# Shaping a nanobody against a Caulobacter DUF6916 protein

## The starting design

Our starting design was a nanobody of 125 residues, and it had no well-defined predicted position on its target, a DUF6916 family protein from Caulobacter. Every structure and outcome here was computed, and none was measured.

The target, possibly one domain of the protein: MTKLLMREDFEPHIGKQFRFVGAEFSLPLDRIEGSGEQPPGYARPPFVLIFRGPKPGPVLPGGIYDVEVETGETFWIHVSPIQTMAADRQEYQSVMA

The starting nanobody: DVQLVESGGGSVQAGGSLRLSCAASGKTFDIVEMGWFRQAPGKEREGVAAGNKDTGETYYADSVKGRFTVSLDNAENTVYLQMNSLKPEDTALYYCAARDPFRRYRDGSGSFIYWGQGTQVTVSS

Numbering ran sequentially along each chain, with no antibody scheme. A script chose substitutions in the binder, and each candidate was compared with the working design, the best so far.

## The CDR3 loop

We began with Gly110Ala, at a glycine with no contacts we could assign. Where this methyl group was added, predicted affinity was essentially preserved. The placement stayed uncertain, leaving no structural explanation, and glycine remained.

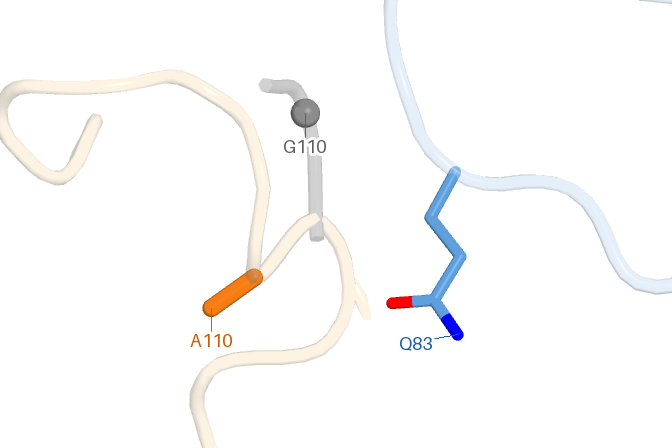
Gly110Ala near target Gln83, with the old side chain gray, the new one orange and target residues blue, as in all the close-ups. Each close-up shows one of several predicted models, with close polar atoms joined by dashes; the text counts only contacts that most of the models share.

Pro101Phe replaced a rigid proline, also without known partners, with an aromatic residue. Its predicted effect on binding was unfavorable. Again no clear pose emerged; perhaps proline helped shape the loop. We kept it.

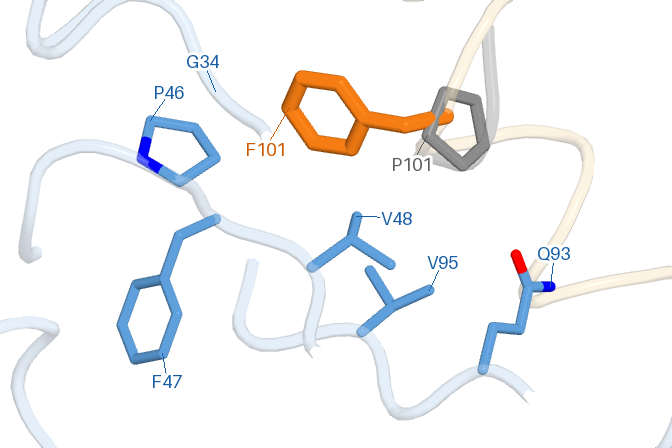
Pro101Phe with target Pro46, Phe47, Val48 and Val95.

Phe112Ile exchanged a ring with no assignable contacts for a branched aliphatic chain. With it, predicted binding improved greatly. The nanobody now had a definite pose, with Ile112 resting against target Ile82. The smaller hydrophobic group may have let CDR3 settle where the ring could not. This became the working design.

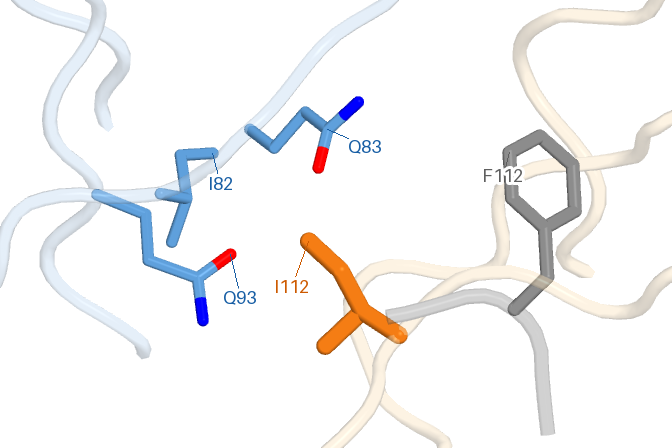
Phe112Ile with target Ile82, Gln83 and Gln93.

## CDR1 and CDR2

Asp54Gly and Glu57Leu came together in CDR2. Asp54 had grazed target Ile32, Glu33 and Gly34, while Glu57 formed a salt bridge with target Arg89. Where both were made, predicted affinity fell sharply, and the pose became uncertain. Losing the salt bridge was a plausible cause, but so was a more flexible loop. Neither substitution was kept.

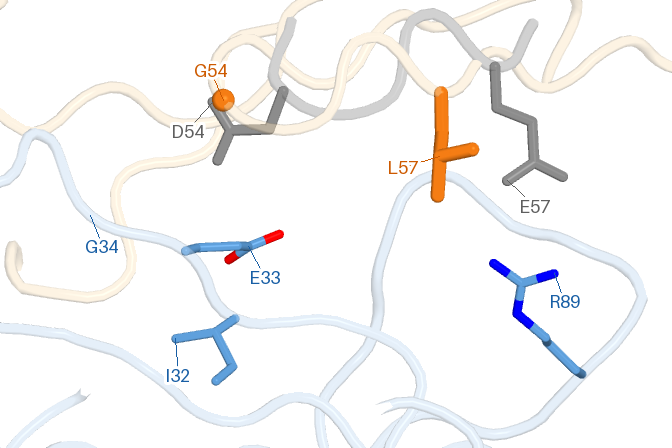
Asp54Gly and Glu57Leu with target Ile32, Glu33, Gly34 and Arg89.

The next candidate paired Phe29Val with Asp54Val. Phe29, in CDR1, had lain against target Ser35 and Glu37, and Asp54 still sat beside target residues 32 to 34. The predicted effect was favorable. Val29 only brushed Ser35 and Glu37, and Val54 brushed Ile32 and Glu33. Elsewhere, binder Ile112 and Ile113 lost their packing on target Ile82 and Gln83. Removing a negative charge beside target Glu33 may have helped, though neither valine could be credited alone. Both entered the working design.

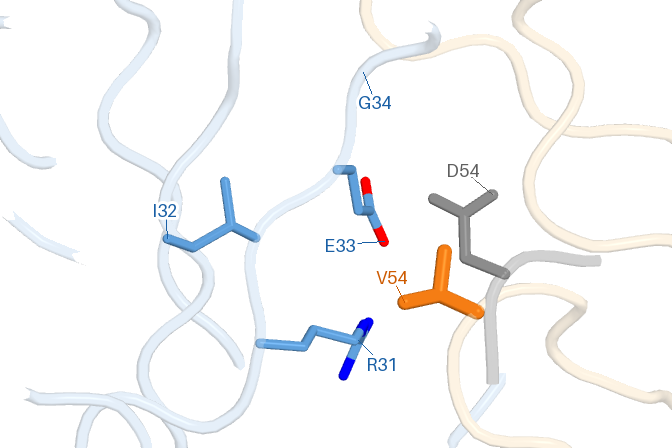
Asp54Val with target Arg31, Ile32, Glu33 and Gly34.

Gly35Gln added a polar side chain where the binder had lightly touched target Met85. With it, predicted binding weakened greatly, and no reliable pose remained. Glycine probably left room that the methionine needed, and it stayed.

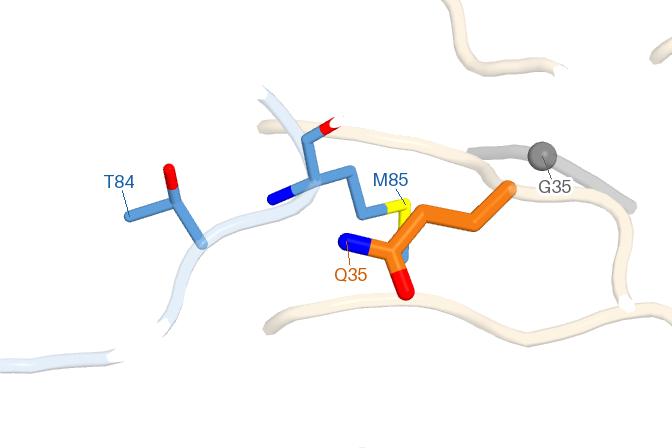
Gly35Gln, overlaid on the working design's pose, with target Thr84 and Met85.

Asp30Ser shortened a binder residue that had hydrogen-bonded to target Ser35. Where it was made, predicted affinity slipped. Ser30 found no consistent partner, and binder Tyr105 left target Val95. Meanwhile binder Asn52 gained a hydrogen bond to target Glu33, and binder Glu33 and Glu57 approached the like charges of target Glu33 and Asp30. Serine may have been too short to reach Ser35, though the other shifts blurred the cause. We kept aspartate.

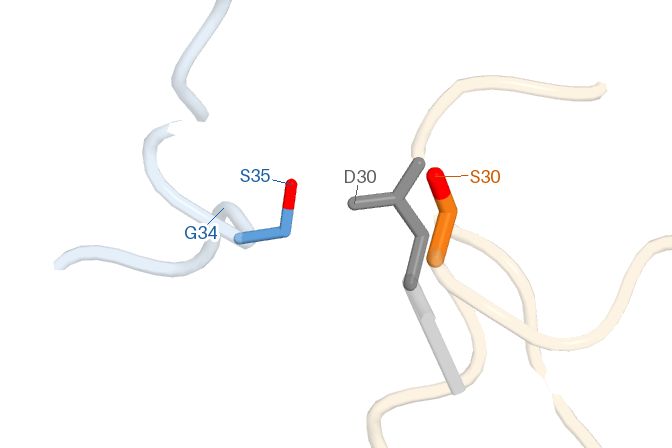
Binder Asp30Ser with target Gly34 and Ser35.

## CDR3 and the surface around target Val48

Phe102Asp and Tyr105Phe altered two CDR3 aromatics. Phe102 had nestled against target Gly34, Pro46, Phe47, Val48 and Val95, and Tyr105 also leaned on Val95. The predicted effect was strongly unfavorable, and the pose dissolved. A carboxylate on that nonpolar patch was the likelier culprit, but the lost tyrosine hydroxyl could have contributed. We dropped the pair.

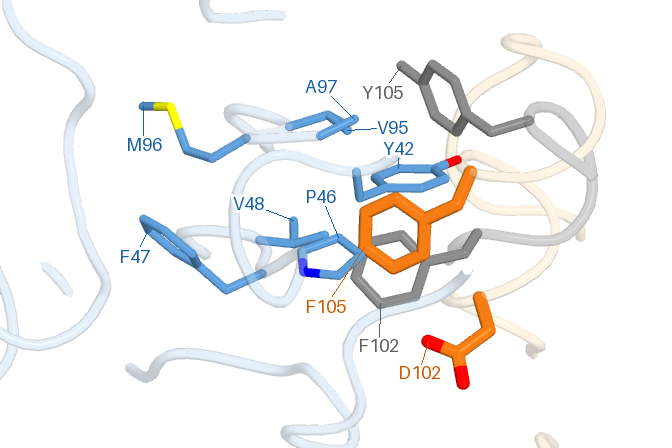
Phe102Asp and Tyr105Phe with target Pro46, Phe47, Val48 and Val95.

Phe102Leu put a smaller hydrophobic group on that same patch. With it, predicted binding weakened. Leucine reached Pro46 and Val48 but missed Gly34, Phe47 and Val95, suggesting that the ring's breadth mattered as well as its hydrophobicity. Phenylalanine stayed.

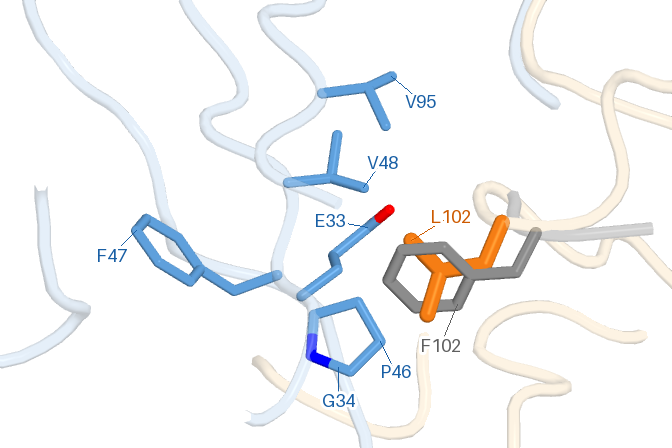
Phe102Leu with target Gly34, Pro46, Phe47, Val48 and Val95.

Phe102Lys replaced the ring on the patch with a long, positively charged chain. Here predicted affinity plunged. Lysine merely skimmed target Ser35, and the whole pose shifted. Binder Ala97 and Arg99 moved onto target Met85 and binder Tyr59 onto Arg89, while binder Glu33 lost its hydrogen bond to the Met85 backbone. The patch apparently offered nothing to offset burying a charge, and we set lysine aside.

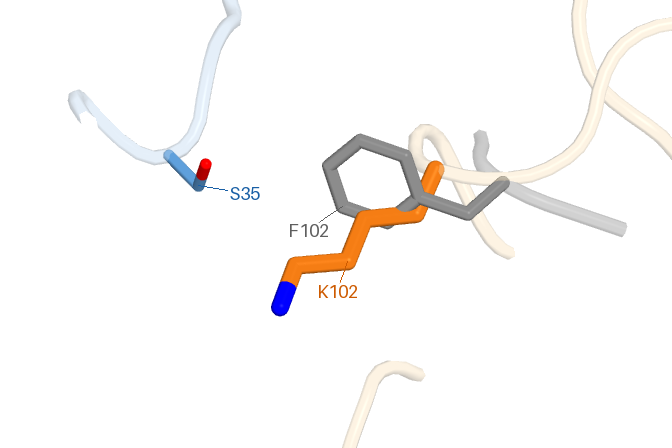
Phe102Lys with target Ser35, the earlier binder overlaid on the new pose.

Phe102Tyr added just a hydroxyl to the ring that covered the patch. Its predicted effect was unfavorable. Tyrosine held Pro46, Val48 and Val95 but lost Gly34 and Phe47. The binder gained contacts with target Ile82, Gln83 and Gln93, yet gave up others at Arg31, Thr84 and Met85. The hydroxyl may have nudged the ring out of its seat, and it was not kept.

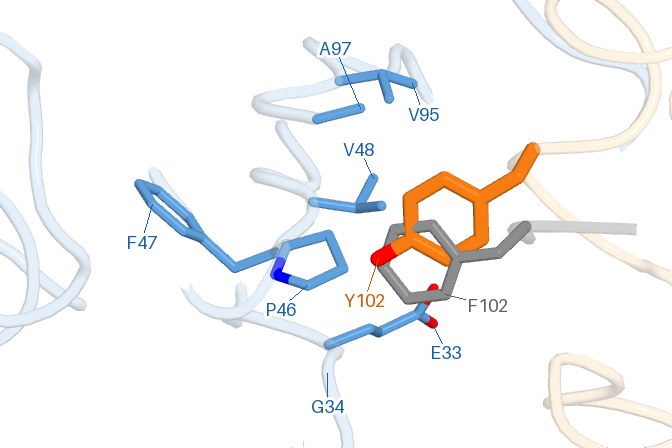
Phe102Tyr with target Gly34, Pro46, Phe47, Val48 and Val95.

Gly35Tyr and Phe102Ile combined a large side chain beside target Met85 with a branched one on the nonpolar patch. With both, predicted binding weakened greatly, and the placement became uncertain. Crowding at 35 and poorer coverage at 102 each fitted what we had seen, but their shares could not be separated. The working design stood.

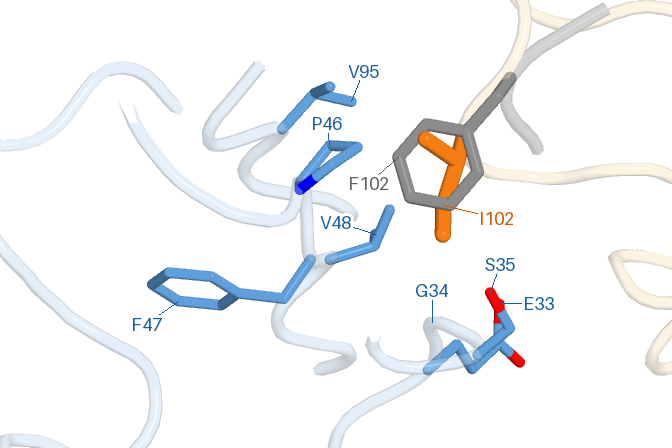
Phe102Ile, overlaid on the working design's pose, with target Pro46, Phe47, Val48 and Val95.

## Around target Arg31 and Gln83

Thr55Arg changed a CDR2 residue that had rested on target Arg31. Where it was made, predicted affinity slipped. Arg55 formed a salt bridge with target Asp30, but also sat near target Arg31 and Arg52. Among other shifts, the binder lost its hydrogen bond to the Met85 backbone and its packing on Thr84. Repulsion from those arginines probably outweighed the new bridge, so threonine remained.

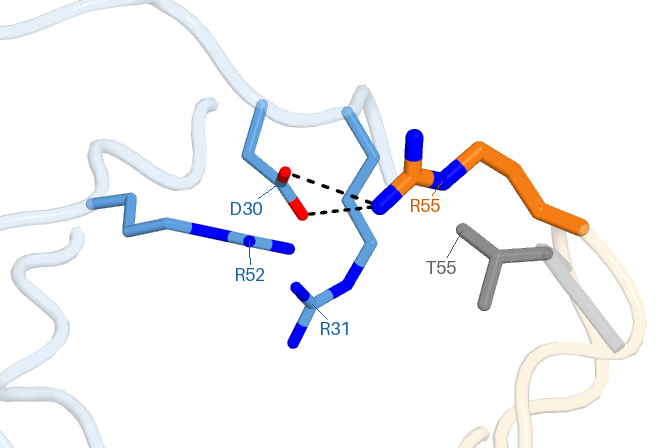
Thr55Arg with target Asp30, Arg31 and Arg52.

Arg104Gln neutralized a CDR3 residue that had no consistent partner on the target. The predicted effect was favorable. Gln104 hydrogen-bonded to the backbone of target Gln83, and binder Asn52 bonded to target Glu33, although binder Phe37 left Met85. The like-charge pairs seen with Asp30Ser also returned, so they were evidently tolerable here. The shorter amide seemed better placed to meet the backbone than arginine, and it joined the working design.

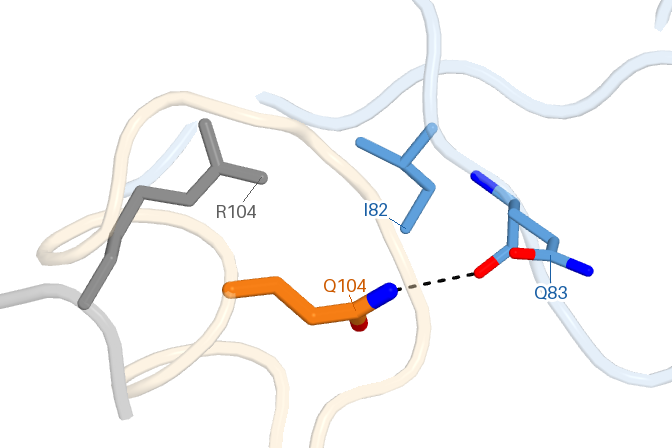
Arg104Gln with target Ile82 and Gln83, the earlier binder overlaid on the new pose.

Thr55Gly removed the side chain lying on target Arg31. With it, predicted binding held about steady. Gly55 made no lasting contact and binder Asn52 lost its hydrogen bond, but binder Val54, Phe37 and Gln104 picked up target Arg31, Met85 and Ile82, respectively. Threonine's contact thus looked replaceable, which suggested that arginine's earlier cost came from its charge or bulk. With no clear gain, threonine stayed.

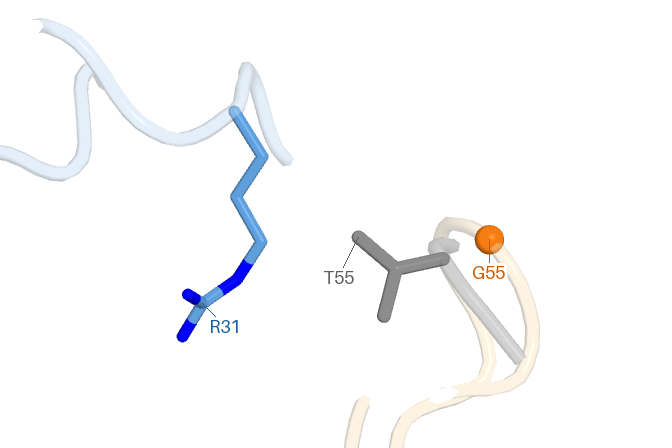
Thr55Gly with target Arg31.

Gly110Leu enlarged a residue whose backbone now hydrogen-bonded to that of target Gln83. With leucine there, predicted affinity slipped. Both that bond and Gln104's bond to Gln83 disappeared, as did Asn52's to Glu33, despite new contacts with target Ser35, Met85 and Ala97. Leucine's bulk may have disturbed the close approach of the backbones. Alanine had been neutral, but in a design with no settled pose. We kept glycine.

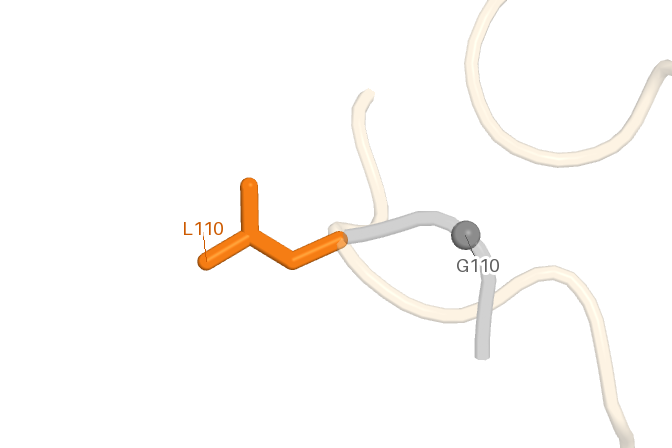
Gly110Leu, with the earlier binder overlaid on the new pose and no target residue close enough to draw.

## The resulting complex

The best design overall carried Phe29Val, Asp54Val, Arg104Gln and Phe112Ile. It was predicted to bind far better than the start, through a confidently modelled interface.

Its sequence: DVQLVESGGGSVQAGGSLRLSCAASGKTVDIVEMGWFRQAPGKEREGVAAGNKVTGETYYADSVKGRFTVSLDNAENTVYLQMNSLKPEDTALYYCAARDPFRQYRDGSGSIIYWGQGTQVTVSS

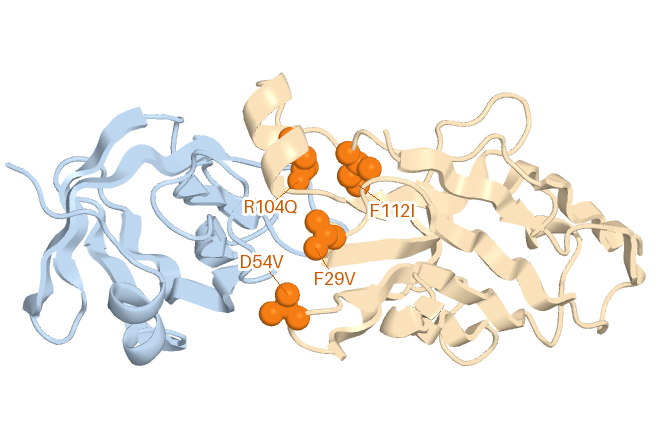
The whole final complex, with the target pale blue, the binder pale orange and the side chains that differ from the start as orange spheres.

## What this target wants

The predictions favored, first, a broad nonpolar ring on the patch formed by target Gly34, Pro46, Phe47, Val48 and Val95. Binder Phe102 supplied it, flanked by Pro101 on Val48 and Tyr105 on Val95. Leucine and tyrosine at 102 were poorer, and lysine much poorer.

Second, they favored a close fit along target Gln83 to Ala86. Binder Gln104, Gly110 and Ile112 all hydrogen-bonded to Gln83, while Glu33, Ala50, Tyr59 and Ile112 gathered around Met85. This stretch suited a neutral amide at 104, isoleucine over phenylalanine at 112, and little bulk at 35 and 110.

Third, the favored design held salt bridges from binder Glu33 to target Arg31, binder Arg99 to target Glu33, and binder Glu57 to target Arg89, though none was tested alone. Some like charges lay nearby, and the valines at 29 and 54 were supported only as a pair.

On these predictions, a designer would keep binder Asp30 and Pro101, and avoid charge on the nonpolar patch, arginine at 55 beside the target's own arginines, and large side chains in place of the glycines facing Gln83 and Met85.